# Reshaping an antibody interface against a TusA-related sulfurtransferase

The starting design was an antibody Fv set against a TusA-related sulfurtransferase from Bacillales.

Target: MQGARKEGNKAIIDVRERILNGEHPRNEIFDYVKEAPVGTIFEIHLPRRGQPIITGLESFGMNVIVDDMGPGHFRLTSVKLAEINASQTAESSNTKC

Starting design: VH: QVQLVQSGAEVKKPGASVKVSCKASGYTFTVSENHWVRQAPGQGLEWMGYIISDDDYTEYNQKFKDRVTMTRDTSTSTVYMELSSLRSEDTAVYYCARVLYDEGLRAYWGQGTLVTVSS VL: DVVMTQSPLSLPVTLGQPASISCRSSQSLLSSNGNSYLHWFQQRPGQSPRRLIYKASNRDSGVPDRFSGSGSGTDFTLKISRVEAEDVGVYYCSQEHKLPYTFGGGTKVEIK

With each chain numbered sequentially, the light-chain loops lay along target G22 to D31, while heavy-chain Y50, I52 and Y57 covered the target helix around Q51 and P52. Heavy-chain E33 and light-chain E96 both formed salt bridges with target R26. All structures and binding changes here were computed, not observed.

## Mutant 1

Following heavy-chain D to N at position 54 and Y to N at 57, with light-chain E to N at 96 and L to R at 99, predicted binding was far weaker. No reliable pose emerged. The replaced residues had gripped target Q51, P52, R26 and H24, so several losses may have compounded.

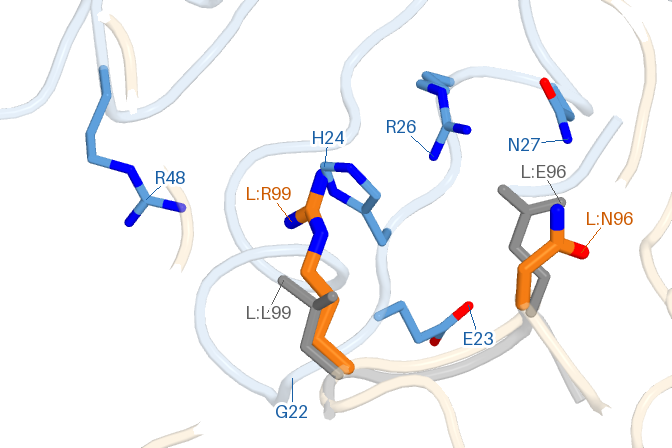
Light-chain L to R at 99 and E to N at 96 are overlaid on the earlier pose near target H24, R26 and N27, with old side chains gray, new ones orange and the target blue. The close-ups each come from a single predicted structure, whose polar contacts are dashed; the discussion ignores those that don't recur across predictions.

## Mutant 2

With heavy-chain Y to K at position 57, plus light-chain S to T at 31 and N to S at 33, predicted affinity fell steeply. The pose was again uncertain. Lysine plausibly could not replace the ring against target Q51 and P52, though light-chain S31's hydrogen bond to target E28 was also at stake.

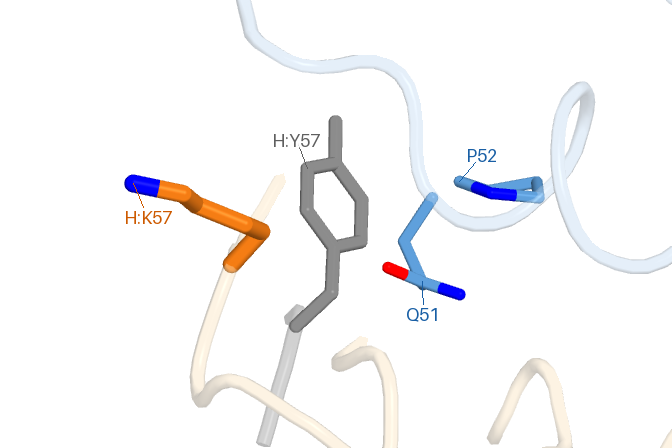
Heavy-chain Y to K at 57 is shown with target Q51 and P52.

## Mutant 3

Heavy-chain E to D at position 33 and E to N at 103 boosted predicted affinity, giving a new running best. The pose shifted, and the shorter D33 still paired with target R26. N103, replacing a glutamate without steady contacts, reached target K34 and A86 and hydrogen-bonded to the I84 backbone.

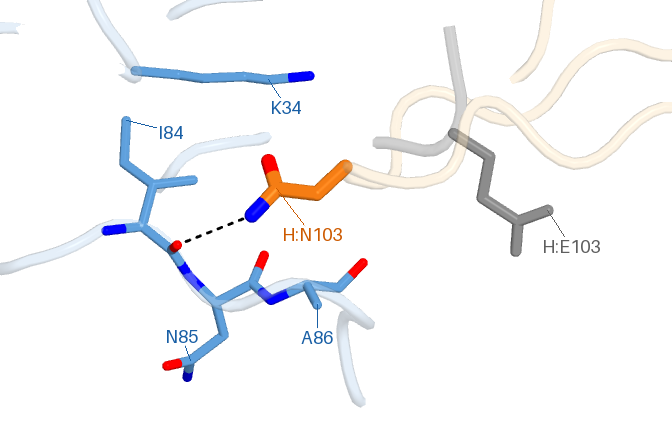
Heavy-chain E to N at 103 appears near target K34, I84 and A86, with the old binder overlaid on the new pose.

## Mutant 4

The mutant with heavy-chain F to Y at position 29 and I to L at 52, plus light-chain N to Q at 33 and K to R at 98, was a better predicted binder and became the running best. Y29 made no steady contact, but L52 covered target Q51 as well as P52. The longer Q33 reached target M1 and Y32 and hydrogen-bonded to E35, while R98 added a bond to the target N21 backbone. Any of these gains could have helped.

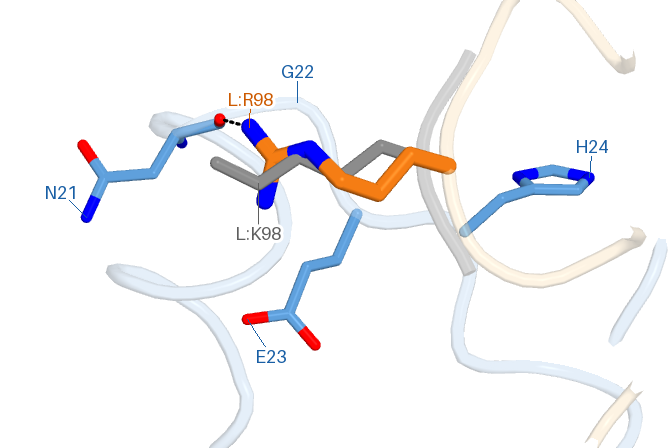
Light-chain K to R at 98 is shown with target N21 through H24.

## Mutant 5

With heavy-chain V to P at position 31 and D to I at 102, predicted binding was about equal, and neither swap was kept. P31 retained target S59 but left T55. I102 traded a backbone hydrogen bond to target K34 for contact with S59.

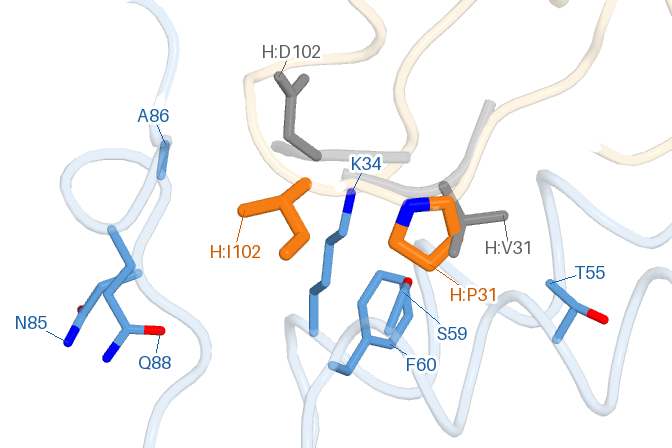
Heavy-chain V to P at 31 and D to I at 102 appear near target K34, T55 and S59.

## Mutant 6

After heavy-chain Y to F at position 29 and Y to A at 57, the binder was expected to hold far less tightly. Neither residue at 29 engaged the target, whereas A57 kept target Q51 but lost P52. The missing ring was the likelier cause.

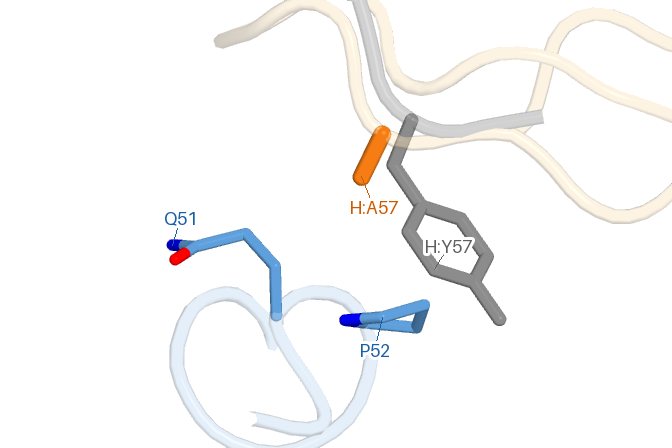
Heavy-chain Y to A at 57 is shown with target Q51 and P52.

## Mutant 7

When heavy-chain D to R at position 102 and light-chain Y to D at 37 went in, computed affinity dropped sharply. In a shifted pose, R102 met target F60 instead of K34. Y37 had rested on target N27 and E28 and hydrogen-bonded to D31, but aspartate only grazed N27, and its charge probably suited that acidic patch poorly.

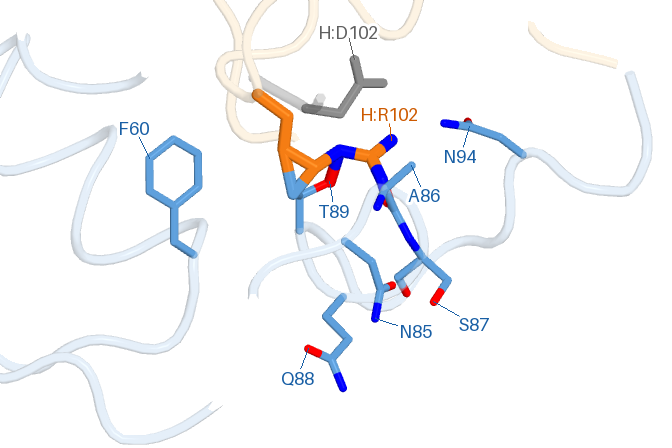
Heavy-chain D to R at 102 appears near target F60 and A86.

## Mutant 8

Heavy-chain Y to V at position 29 and Y to L at 57 severely compromised predicted affinity and left no dependable pose. Only Y57 had steadily touched the target, suggesting that leucine could not stand in for its flat ring, although valine might have disturbed its own loop.

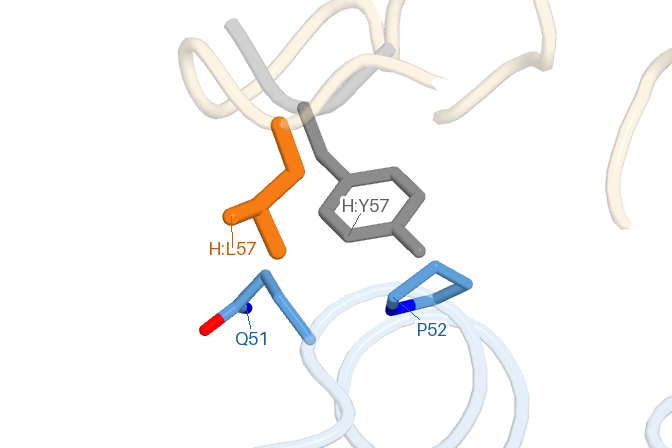
Heavy-chain Y to L at 57 is shown with target Q51 and P52.

## Mutant 9

The mutant with heavy-chain D to E at position 33 and D to F at 102, plus light-chain S to Q at 32 and K to N at 55, was a worse predicted binder than the running best. E33 kept target R26, and F102 exchanged target K34 for T89. Q32 lost serine's hydrogen bonds to the target M1 and Q2 backbone, and N55 lost the salt bridge to target D31. Those polar losses may explain the decline.

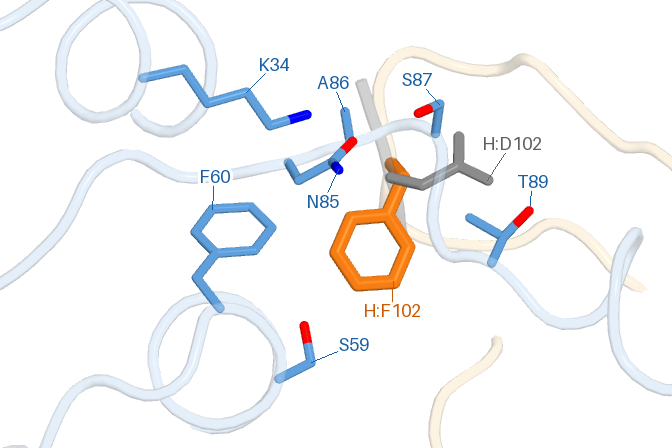
Heavy-chain D to F at 102 appears near target K34 and T89.

## Mutant 10

With heavy-chain D to S at position 55, D to I at 102 and R to H at 106, plus light-chain E to D at 96, modelled binding stayed about level, so the running best stood. As the pose moved, S55 drew back from target Q51 and H106 left Q88. I102 found target S59 and T89, and D96 left target R26 and N27 for T95 and K96, perhaps offsetting the losses.

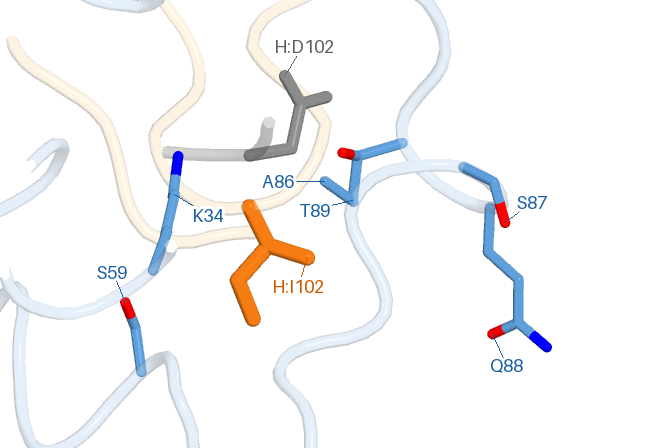
Heavy-chain D to I at 102 appears near target S59 and T89.

## Mutant 11

Following heavy-chain T to K at position 30 and Y to R at 57, predicted binding was much weaker, with no trustworthy pose. T30 had made no steady contact, so suspicion fell again on the ring removed from target Q51 and P52.

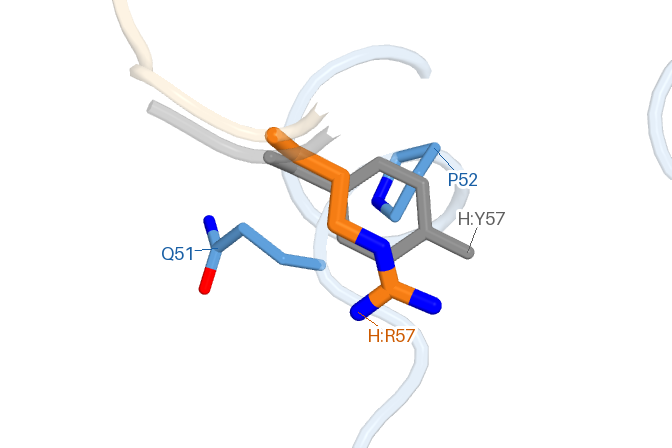
Heavy-chain Y to R at 57 is shown with target Q51 and P52.

## Mutant 12

With heavy-chain D to A at position 33 and D to N at 55, plus light-chain R to E at 98, predicted affinity plunged. The pose was unresolved, but alanine could not preserve the salt bridge to target R26, and glutamate at 98 might have repelled target E23. N55 was a milder change beside target Q51.

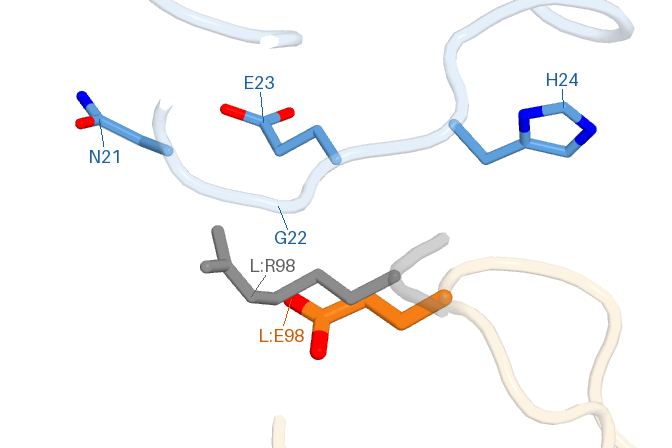
Light-chain R to E at 98 is shown with target N21 through H24.

## Mutant 13

Heavy-chain Y to Q at position 27 and Y to F at 108 left predicted affinity about unchanged and were not retained. Position 27 stayed clear of the target, while F108 gave up tyrosine's contact with target E91. Light-chain E96 also lost its bridge to target R26, suggesting that this pairing was dispensable.

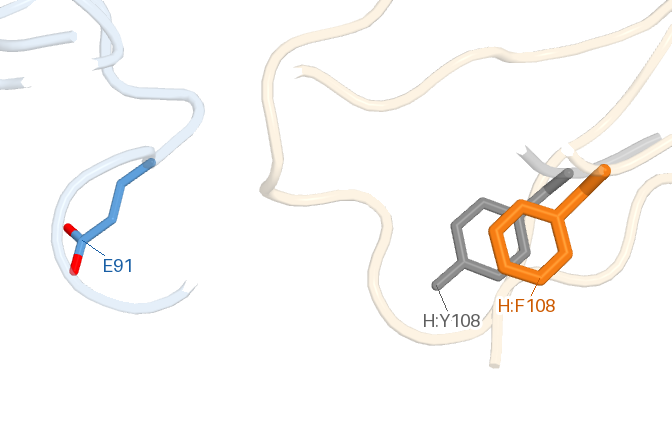
Heavy-chain Y to F at 108 is shown with target E91.

## Mutant 14

The mutant with heavy-chain V to P at position 31, plus light-chain H to K at 97 and Y to F at 101, was predicted to bind better and became the running best. P31 kept target T55 but left S59. K97 preserved the backbone hydrogen bond to target H24, and F101 still leaned on that histidine, joined by heavy-chain Y50 as the pose shifted. These modest changes did not clearly explain the gain.

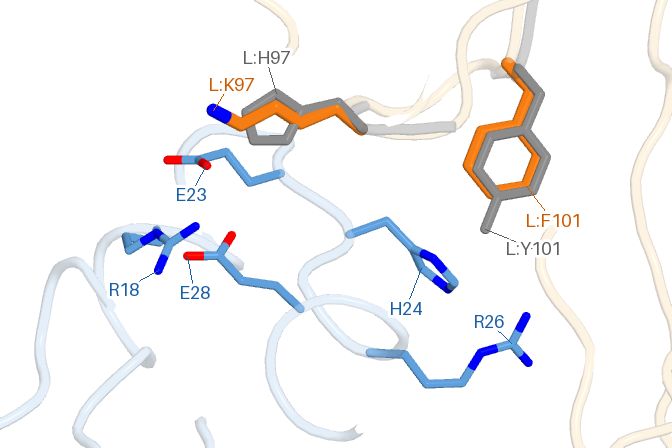
Light-chain H to K at 97 and Y to F at 101 appear near target E23 and H24.

## Mutant 15

With heavy-chain Y to S at position 57, plus light-chain S to A at 32 and K to R at 55, modelled binding was far worse. The pose moved, and R55 kept the bridge to target D31. However, S57 lost target P52 and merely brushed Q51, while A32 lost the hydrogen bonds to target M1 and Q2.

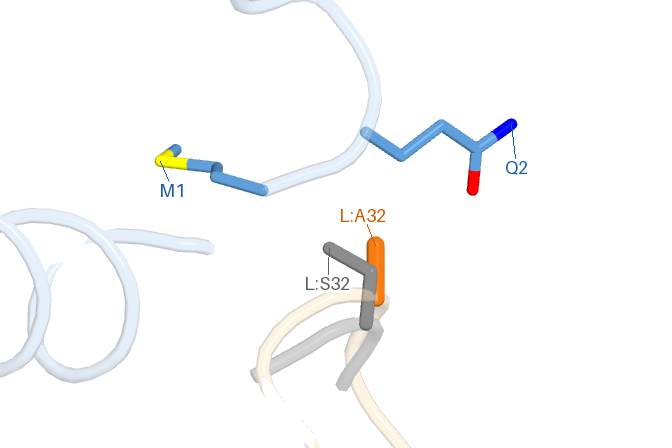
Light-chain S to A at 32 is shown with target M1 and Q2.

## Mutant 16

After heavy-chain Y to S at position 57 and light-chain F to W at 101, the expected grip was much weaker. W101 still met target H24 in a shifted pose, but S57 held only target Q51. Heavy-chain Y50 picked up target P52, apparently without compensating.

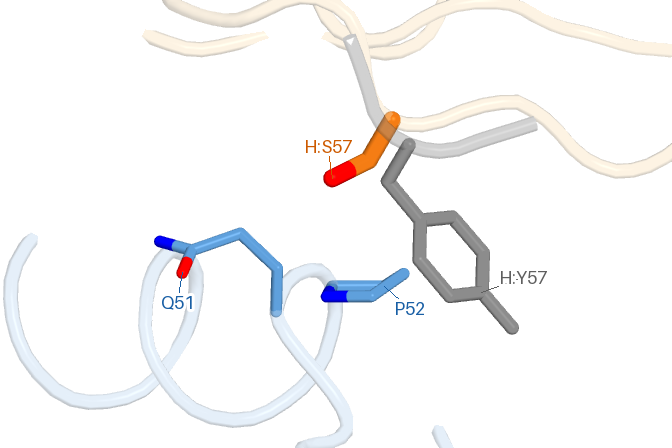
Heavy-chain Y to S at 57 is shown with target Q51 and P52.

## Mutant 17

When heavy-chain N to I at position 34 and light-chain E to D at 96 went in, predicted affinity rose, and both were carried forward. Position 34 still made no steady contact, and D96 kept target N27 while releasing R26. The pose shifted, bringing heavy-chain T30, R98 and L100 onto target E91 through a hydrogen bond, a salt bridge and packing, respectively. The benefit may therefore have been indirect.

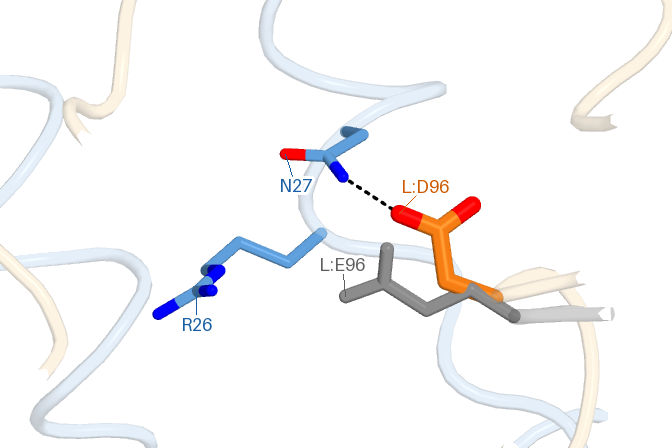
Light-chain E to D at 96 is shown with target R26 and N27.

## Mutant 18

Heavy-chain L to R at position 100 and light-chain F to Q at 101 reduced predicted affinity. Despite its complementary charge, R100 only skimmed target E91 and S87, and heavy-chain T30 lost its bond to E91 as the pose moved. Q101 no longer held target H24, plausibly for want of a ring.

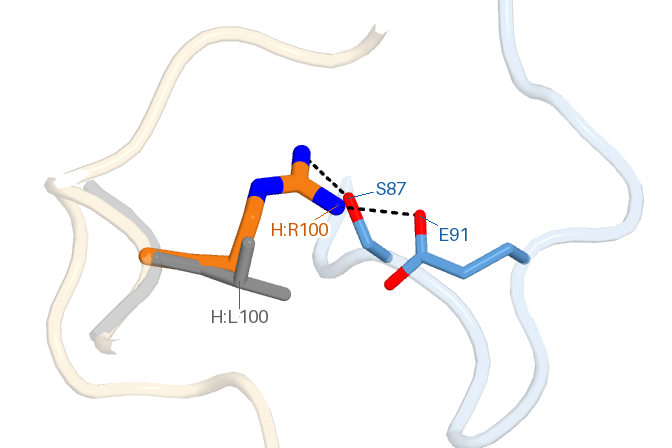
Heavy-chain L to R at 100 is shown with target S87 and E91.

## The final design

Mutant 17 was the overall best, combining its swaps with those of mutants 3, 4 and 14. It had a confidently modelled interface and far better predicted binding than the start.

Final design: VH: QVQLVQSGAEVKKPGASVKVSCKASGYTYTPSDIHWVRQAPGQGLEWMGYILSDDDYTEYNQKFKDRVTMTRDTSTSTVYMELSSLRSEDTAVYYCARVLYDNGLRAYWGQGTLVTVSS VL: DVVMTQSPLSLPVTLGQPASISCRSSQSLLSSQGNSYLHWFQQRPGQSPRRLIYKASNRDSGVPDRFSGSGSGTDFTLKISRVEAEDVGVYYCSQDKRLPFTFGGGTKVEIK

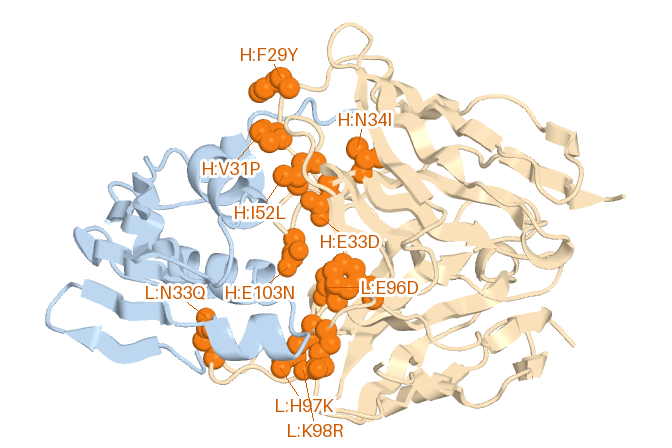
The final complex shows the target in pale blue, the binder in pale orange and side chains changed from the start as orange spheres.

## What this target wants

The predictions most consistently favored tyrosine at heavy-chain 57, against target Q51 and P52. Small, aliphatic, polar and basic replacements all fared far worse, though each came with other swaps. They also favored an acid at heavy-chain 33 for target R26, whereas a second salt bridge from light-chain 96 seemed optional.

On the light chain, the favored arrangement had Y37 and a basic residue at 55 facing target D31, serine at 32 bonding to the target's N-terminal backbone, and glutamine at 33 reaching target E35. Light-chain 97 to 99 followed the target's N21 to H24 stretch, with basic side chains at 97 and 98 near E23, and L99 and a ring at 101 against H24. Heavy-chain Y101 covered target F30, T55, G56 and F60, while heavy-chain T30, R98 and L100 gathered around target E91.

The predictions argued against stripping the rings at heavy-chain 57 or light-chain 101, introducing acids at light-chain 37 or 98, or removing the charged partners of target R26 and D31.